The target is an archaeal member of the HIT (histidine triad) family, a group of proteins known for binding and hydrolysing nucleotides. Its site includes a short helix with neighbouring loops, an adjoining helix and loop region, and parts of several strands.

Target sequence: MQDCIFCRIVKGEIPCHMVYEDRYIIAFLDINPMTEGHTLVVSKEHIESFSDTSSYIATNIAESSVKIAGALKKALKPEGFNYFINEGKVAGQLVMHLHMHVVPRYGDDDVKFEAGSKVELDEEEMKAIAERISKEI

The binder is an 87-residue minibinder with this starting sequence: GRLRFDPDQVRRAEALRREYKANGFTDEFYDRLSALLADIDRDAVDHARRAKAATDPAERRRLLADAQADWILFQRVTGLYEDPLNQ

This is the structural model for those sequences.
Amino acid sequence: MQDCIFCRIVKGEIPCHMVYEDRYIIAFLDINPMTEGHTLVVSKEHIESFSDTSSYIATNIAESSVKIAGALKKALKPEGFNYFINEGKVAGQLVMHLHMHVVPRYGDDDVKFEAGSKVELDEEEMKAIAERISKEI
Amino acid sequence: GRLRFDPDQVRRAEALRREYKANGFTDEFYDRLSALLADIDRDAVDHARRAKAATDPAERRRLLADAQADWILFQRVTGLYEDPLNQ
Repeated sequence: MQDCIFCRIVKGEIPCHMVYEDRYIIAFLDINPMTEGHTLVVSKEHIESFSDTSSYIATNIAESSVKIAGALKKALKPEGFNYFINEGKVAGQLVMHLHMHVVPRYGDDDVKFEAGSKVELDEEEMKAIAERISKEI
Repeated sequence: GRLRFDPDQVRRAEALRREYKANGFTDEFYDRLSALLADIDRDAVDHARRAKAATDPAERRRLLADAQADWILFQRVTGLYEDPLNQ
């Protein structure tokens, strides 16, 4: 019963430039694109976080992004792609409806991001972190 | 038709952009940005719902145009926050 601007786009009640649709997702162009062909892959169901989605939706997002990237290669001939999902405030999520960005990259584009300071961990810390994570799977 | 943007929301967006340029990212900026996005979202949902219910074709067209304007402004406002790939 959640309702948002993306829900209305999914229902076809707000116009978009759709490029792909299946049972679980709709994909349409970002109207404030980072590069030509910047595409949003949006879950049809109102789900806020990727880490909370079902395996069906997660799998379909991945499969459709491959199809969309293939189409972008043919139509626009990018030199590469960035694929990302922002989850949570710290990671930059502003739209609280699950979506993946598919961003075509061109040799002359001006897209940049800054890497933060690297975290230094010794071998024992790395082993301990790996064990802690694997125990929760 | 010609799109009509909510002038108060446009002014808020412009103020937020100036604030970001002057002060960078702050919790206050994020909170105000999120609040503006929520207001635009609410208006878009309202306009789309009313358009679906409208019986007058001219009113329906106006409401759909308003929802489209809301969507465009929403996207512009999301661009004020620089995530790792929106630098």

Every structure and every change in binding described here comes from a prediction model, and none has been measured in the lab.

At the start, the binder's second and third helices lie against target Ile5, Arg8, Ile14, Ile31 and Leu94, and the loop after them reaches target Phe113. Each design adds mutations to the template, the best binder so far, and they are carried forward only if they bring a predicted gain.

What happens with aspartate in place of Ala48 and valine in place of Pro84? The pair is expected to hurt. In the template, Ala48 rests against target Arg8 and Ile14, and Pro84 against target Phe113. The variant cannot be placed reliably, so its contacts are unknown. A carboxylate beside an isoleucine may be costly, though either mutation could be responsible.

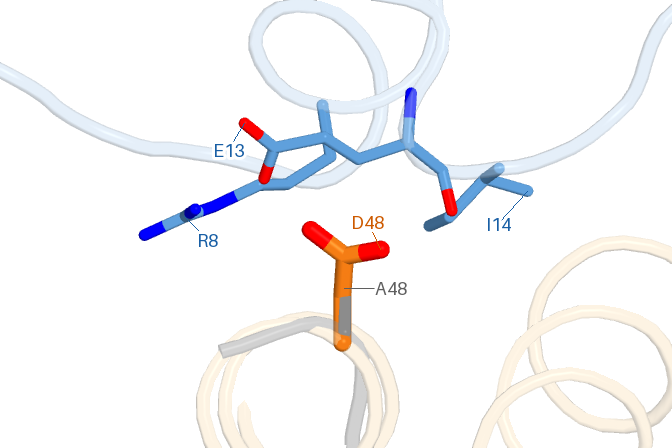
Aspartate in place of Ala48, laid onto the earlier pose near target Arg8, Glu13 and Ile14, with the old side chain gray, the new one orange and target residues blue. The close-ups each come from a single predicted structure, whose polar contacts are dashed; a bond that most other predictions lack is treated as absent in the text.

How does the binder fare with leucine in place of Gly79 and proline in place of Tyr81? This is a predicted loss, with no dependable pose. Gly79 only grazes target Asn32, while Tyr81 lies on target Gly92 and Leu94. Proline removes that ring and lacks a backbone NH, so it may also disturb the end of the third helix.

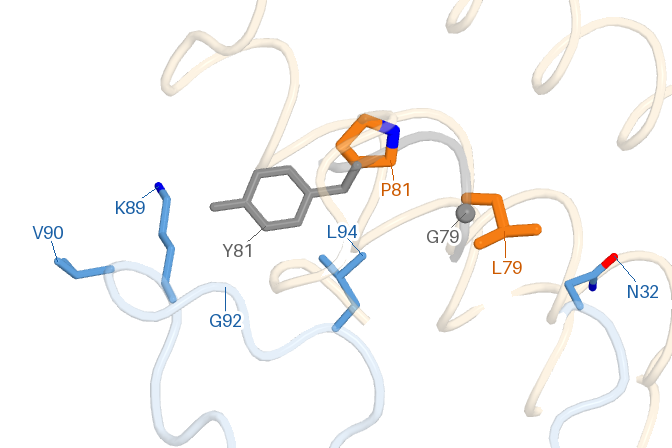
Proline in place of Tyr81 and leucine in place of Gly79, with target Asn32, Lys89, Gly92 and Leu94.

What about histidine in place of Arg49, with isoleucine in place of Pro84? Predicted binding stays about level. Arg49 puts a positive charge near target Arg8, whereas His49 packs against that residue and hydrogen-bonds to target Asp3. However, Ile84 gives up proline's contact with target Phe113, and binder Val45 loses target Arg8. Binder Asn86 finds target Val111, while binder Glu82 approaches the like charge of target Asp30. These shifts may cancel, and the template stays.

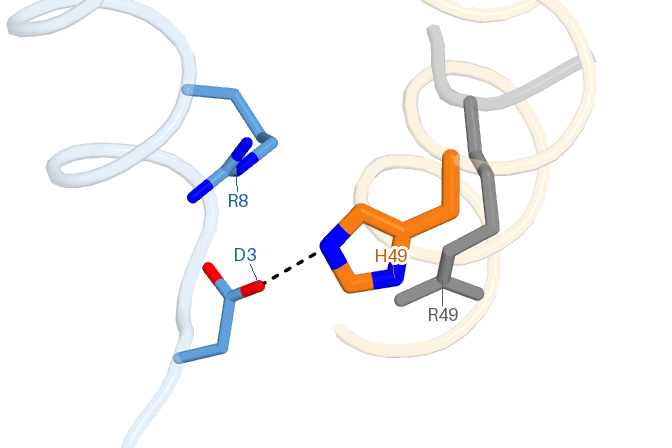
Histidine in place of Arg49, with target Asp3 and Arg8.

What follows from tryptophan in place of Ala44 and threonine in place of Gly79? The result is a large predicted loss, and the binder's position becomes uncertain. Ala44 sits directly on target Ile5, where an indole ring may have no room. Threonine also adds bulk where glycine brushed target Asn32.

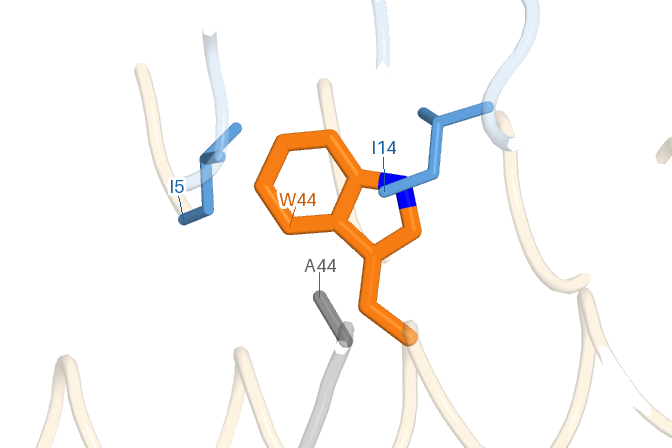
Tryptophan in place of Ala44, with target Ile5 and Ile14.

Does anything change with arginine in place of Lys52 and glutamine in place of Tyr81? Predicted binding hardly moves, so neither is kept. Arg52 preserves lysine's salt bridge to target Glu13 but comes near the positive target Arg8. Gln81 only skims target Leu94, while binder Asn86 takes up contact with target Gly92 and binder Gln87 makes a backbone hydrogen bond to target Asn86. The tyrosine ring appears dispensable in this setting.

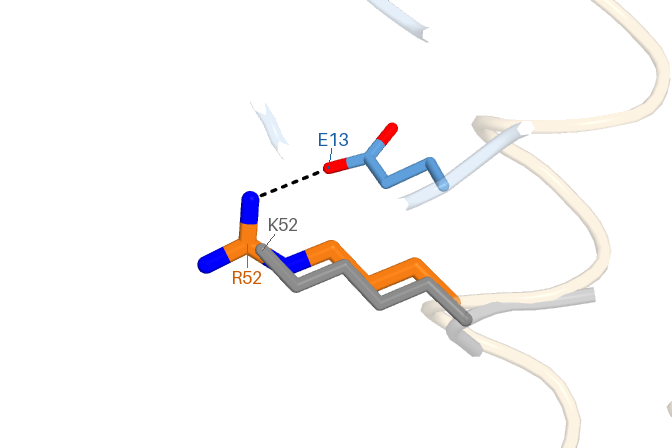
Arginine in place of Lys52, with target Glu13.

How do phenylalanine in place of Leu33 and isoleucine in place of Ala48 work out? They are expected to hurt, and no trustworthy complex emerges. Leu33 packs against target Leu94, and Ala48 against target Arg8 and Ile14. Both replacements are larger and nonpolar, which suggests that extra hydrophobic bulk alone does not improve the fit.

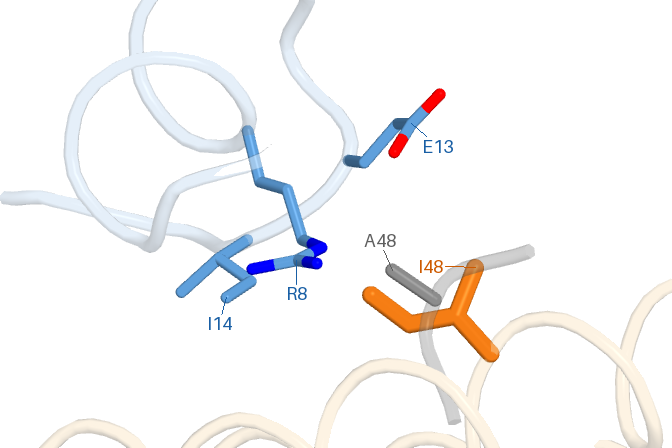
Isoleucine in place of Ala48, with target Arg8, Glu13 and Ile14.

Where do alanine in place of Val45 and glutamate in place of Leu85 lead? They bring a predicted loss and leave the docking unresolved. Val45 covers target Asp3, Cys4 and Arg8, and Leu85 meets target Phe113. One mutation shrinks a nonpolar side chain and the other replaces one with a charge, so both could cost packing.

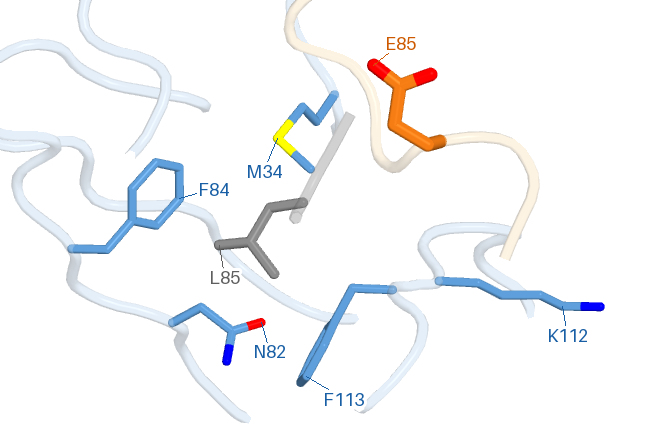
Glutamate in place of Leu85, laid onto the earlier pose near target Met34, Phe84, Lys112 and Phe113.

What is the effect of lysine in place of Arg49 and asparagine in place of Asp83? These are expected to hurt, leaving no reliable pose. Lysine retains the positive charge that sat near target Arg8, and Asp83 has no stable partner to lose. The contacts do not explain why such mild changes matter.

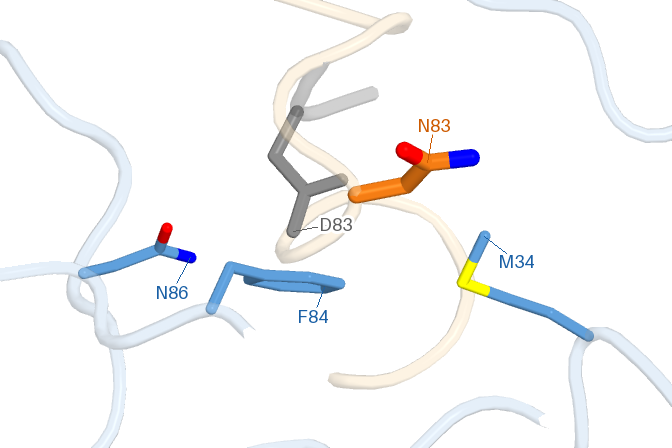
Asparagine in place of Asp83, with target Met34, Phe84 and Asn86.

How does a design with glutamate in place of Val45 and serine in place of Arg49 compare? It shows a predicted loss and cannot be positioned with confidence. Serine removes a like charge from beside target Arg8. Glutamate, though, replaces valine's nonpolar contact with target Cys4 and could bring a negative charge near target Asp3, which may outweigh any relief.

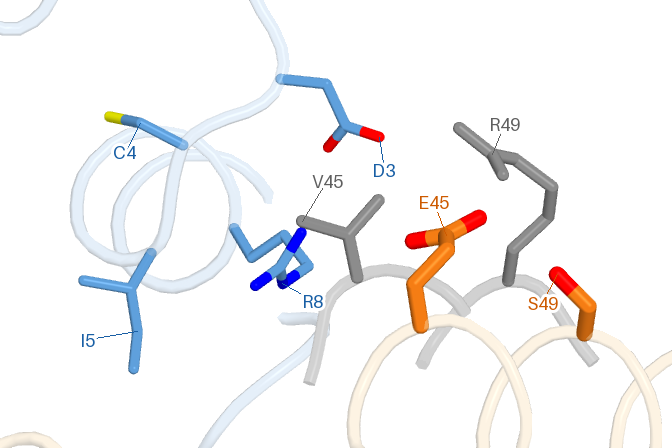
Glutamate in place of Val45 and serine in place of Arg49, with target Asp3, Cys4, Ile5 and Arg8.

What comes of threonine in place of Ala48 and aspartate in place of Arg49? The pair is expected to help and becomes the template. Thr48 keeps alanine's contact with target Ile14, reaches target Glu13 and hydrogen-bonds to target Arg8. Asp49 forms a salt bridge with that same arginine, replacing a like-charge encounter. Binder Lys52 now also packs against target Glu13, though it lies nearer target Arg8.

Threonine offers both a methyl and a hydroxyl, which may suit this partly polar spot better than the aspartate or isoleucine tried there. Still, the two mutations arrive together and share the credit.

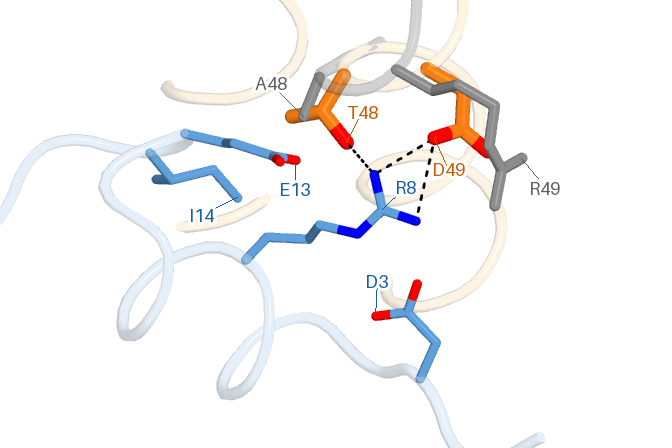
Threonine in place of Ala48 and aspartate in place of Arg49, with target Asp3, Arg8, Glu13 and Ile14.

What if the new template takes arginine in place of Asp49 and isoleucine in place of Leu73? A large predicted loss follows, with no settled pose. Arginine cannot make aspartate's salt bridge to target Arg8 and would restore the like charge. Leu73 has no lasting target contact, but a beta-branched replacement could affect its helix.

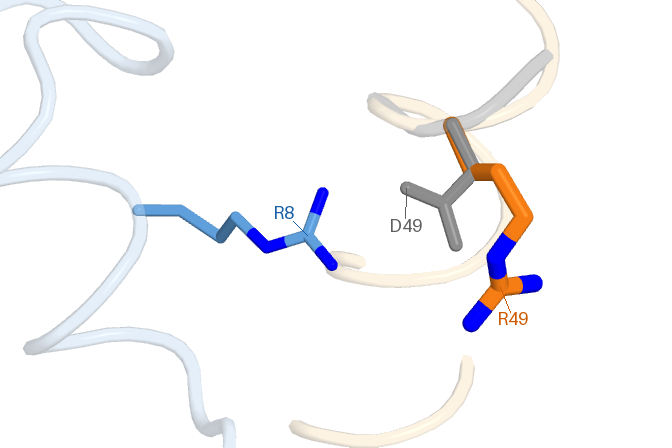
Arginine in place of Asp49, laid onto the earlier pose beside target Arg8.

How does the binder respond to leucine in place of Asp41 and aspartate in place of Trp71? This is expected to hurt badly, and the complex is no longer well defined. Asp41 packs on target Cys4 and Ile5 and hydrogen-bonds to the latter's backbone, a bond leucine's side chain cannot make. Trp71 lies among target Ile5, Phe6, Ile9, Ile14 and Phe28, a nonpolar setting likely to disfavor a charge.

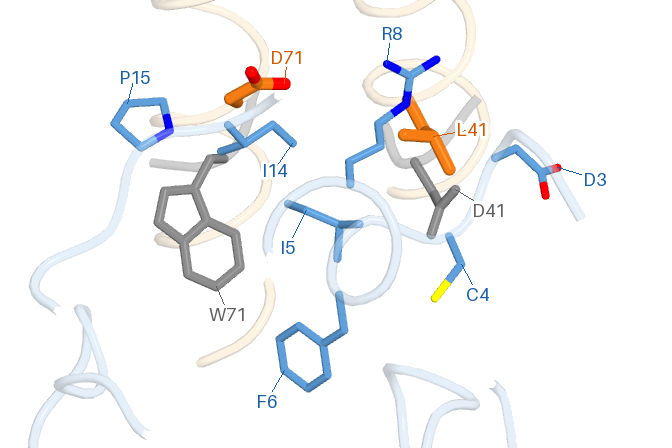
Aspartate in place of Trp71 and leucine in place of Asp41, with target Cys4, Ile5, Phe6 and Ile14.

What do tyrosine in place of Asp31 and glutamate in place of Asp70 do? They give a predicted loss without a credible pose. Asp31 forms a salt bridge with target Lys89 that neutral tyrosine cannot reproduce. Asp70 only brushes target Ile5, so the effect of lengthening it is unclear.

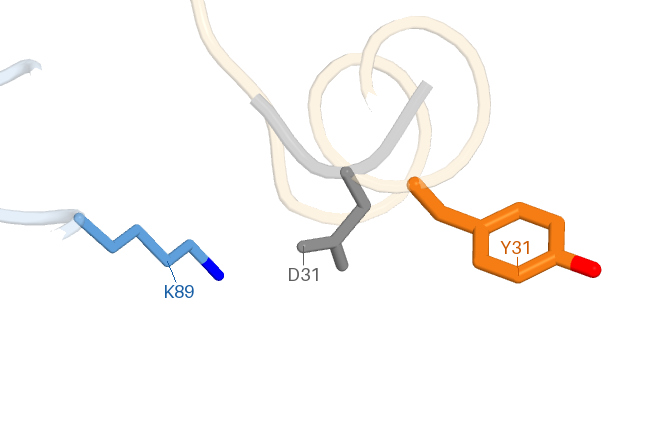
Tyrosine in place of Asp31, with target Lys89.

What about arginine in place of Ala51 and valine in place of Pro84? Together they bring a predicted gain, and both enter the template. Position 51 has no steady target contact before or after, and Val84 loses proline's faint touch on target Met34. Elsewhere, binder Leu64 gains contact with target Pro15, while binder Glu82 nears the like-charged target Asp30. The contacts offer little explanation, and the effect may be indirect.

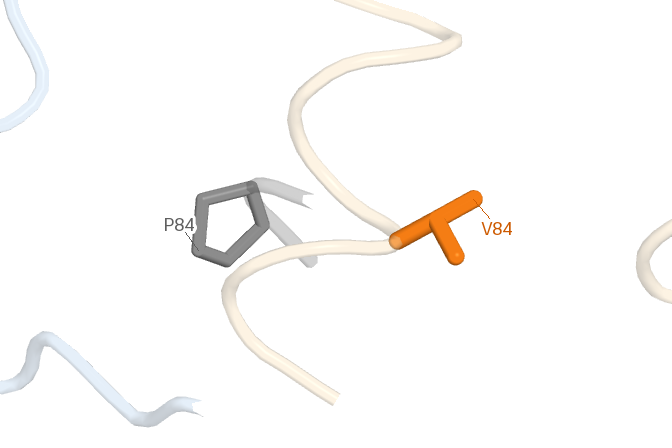
Valine in place of Pro84, with the old binder laid onto the new pose and no target residue close enough to draw.

How do serine in place of Ala44 and proline in place of Asp49 fare? The predicted loss is large, and the binder finds no convincing placement. Serine puts a hydroxyl where alanine met the nonpolar target Ile5. Proline removes the salt bridge to target Arg8 and probably distorts the second helix as well.

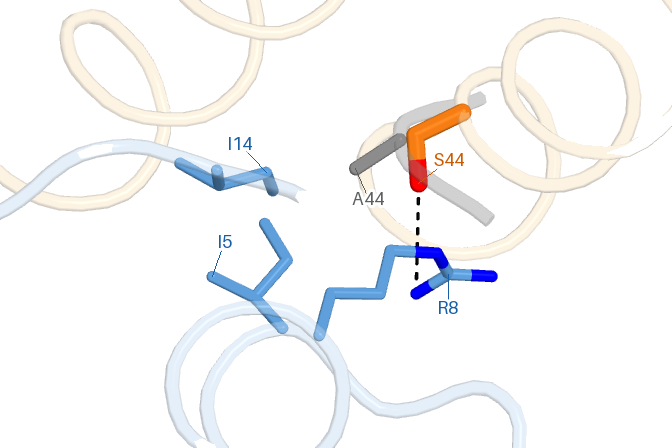
Serine in place of Ala44, with target Ile5, Arg8 and Ile14.

What happens with tyrosine in place of Arg51 and tyrosine in place of Leu85? They are expected to hurt considerably. Tyr51, like the arginine, makes no steady target contact. Leu85 skims target Asn86 and Lys112, and Tyr85 touches target Ala91, Lys112 and Phe113 just as lightly. Binder Ala67 loses target Ile14, but these small shifts hardly account for the size of the drop.

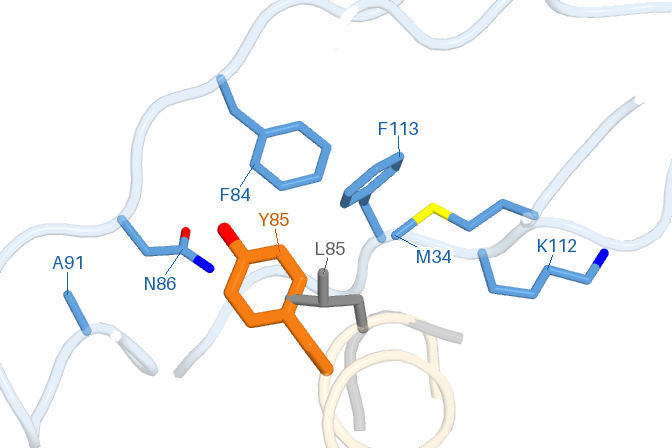
Tyrosine in place of Leu85, with target Asn86, Ala91, Lys112 and Phe113.

What results from leucine in place of Trp71 and phenylalanine in place of Asp83? This design is expected to help and takes over as the template. Leu71 keeps target Ile5, Ile9 and Ile14 while releasing target Phe6 and Phe28. Phe83 packs against target Met34 and Phe84, where aspartate had no steady contact. Meanwhile, binder Tyr30 loses its hold on target Gln93 and Leu94, and binder Asp31 loses its salt bridge to target Lys89.

The new aromatic packing plausibly offsets these losses, although neither mutation is tested alone. Position 71 seems to need nonpolar character more than a large ring.

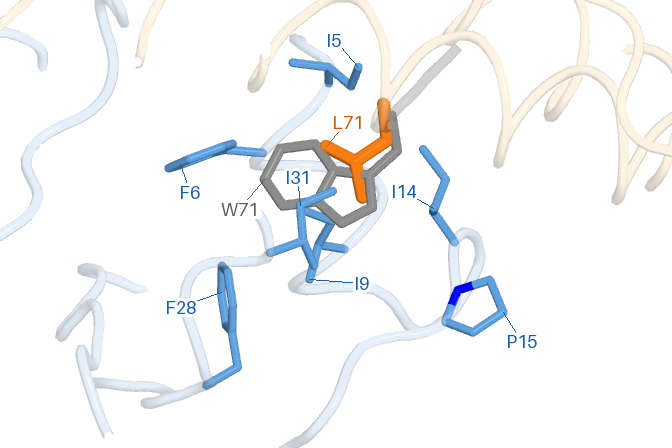
Leucine in place of Trp71, with target Ile5, Phe6, Ile9, Ile14 and Phe28.

How does this template take aspartate in place of Leu37 and asparagine in place of Phe83? It suffers a large predicted loss. Asp37 still meets target Leu94, but now presents a charge to it. Asn83 keeps target Met34 and hydrogen-bonds to the backbone of target Asn32, yet lets go of target Phe84. Binder Gln75 loses its backbone bond to target Asn32, while binder Phe74 gains target Phe6 and binder Tyr81 gains target Lys89 and Gly92. Those additions apparently cannot make up for turning nonpolar contacts polar.

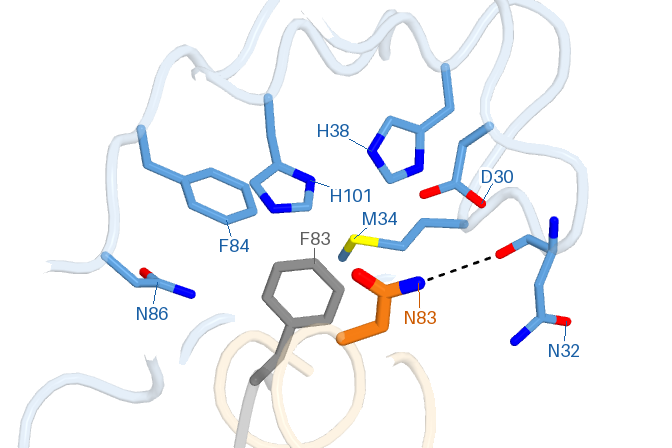
Asparagine in place of Phe83, with target Asn32, Met34 and Phe84.

What is the effect of tyrosine in place of Asp41 and histidine in place of Phe83? The pair is expected to hurt sharply, and its pose is uncertain. Tyrosine is probably too bulky to reproduce aspartate's hydrogen bond to the backbone of target Ile5. Histidine keeps a ring at position 83, but a more polar one that may suit target Met34 and Phe84 less well.

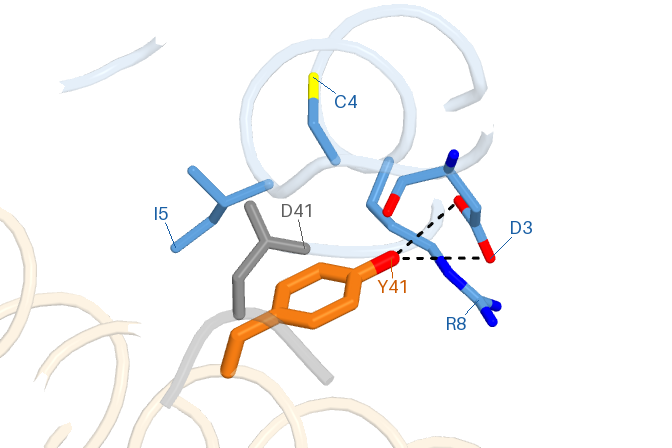
Tyrosine in place of Asp41, with target Asp3, Cys4, Ile5 and Arg8.

The best design overall is therefore the template carrying Thr48, Asp49, Arg51, Leu71, Phe83 and Val84. It shows a large predicted gain over the start, with a confidently modelled interface.

Its sequence is: GRLRFDPDQVRRAEALRREYKANGFTDEFYDRLSALLADIDRDAVDHTDRRKAATDPAERRRLLADAQADLILFQRVTGLYEFVLNQ

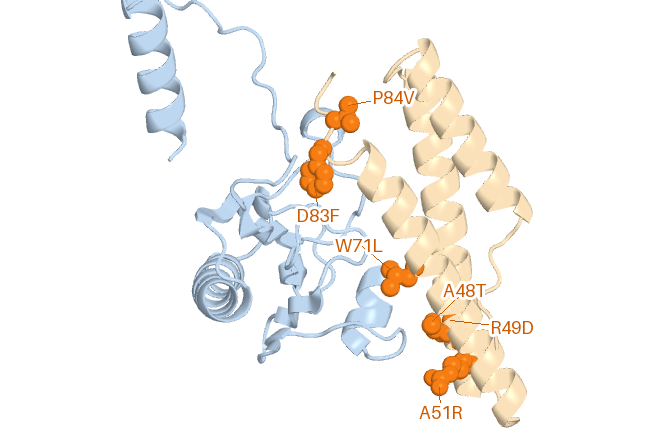
The whole final complex, with the target pale blue, the binder pale orange and side chains that differ from the start as orange spheres.

The predictions favor a nonpolar core on the binder: a small Ala44 against target Ile5, Val45 on target Cys4, and Leu71 among target Ile5, Ile9 and Ile14, supported by Ala67 and Phe74. Binder Leu33, Leu37 and Thr78 cover target Leu94, and an aromatic side chain at binder position 83 reaches target Met34 and Phe84.

Around that core, they favor matched polar groups. Binder Asp41 bonds to the backbone of target Ile5, while binder Thr48 and Asp49 engage target Arg8. In the final model, binder Lys52 pairs with target Glu13, binder Asp27 pairs with target Lys89, and binder Glu82 hydrogen-bonds to target His99 and His101.

The predictions disfavor bulk at binder positions 41 and 44, a positive charge at 49, acidic side chains at 37, 45 and 71, polar replacements for Phe83, and proline within the contacting helices. Because every design changes a pair of residues, these preferences remain inferences about the individual positions.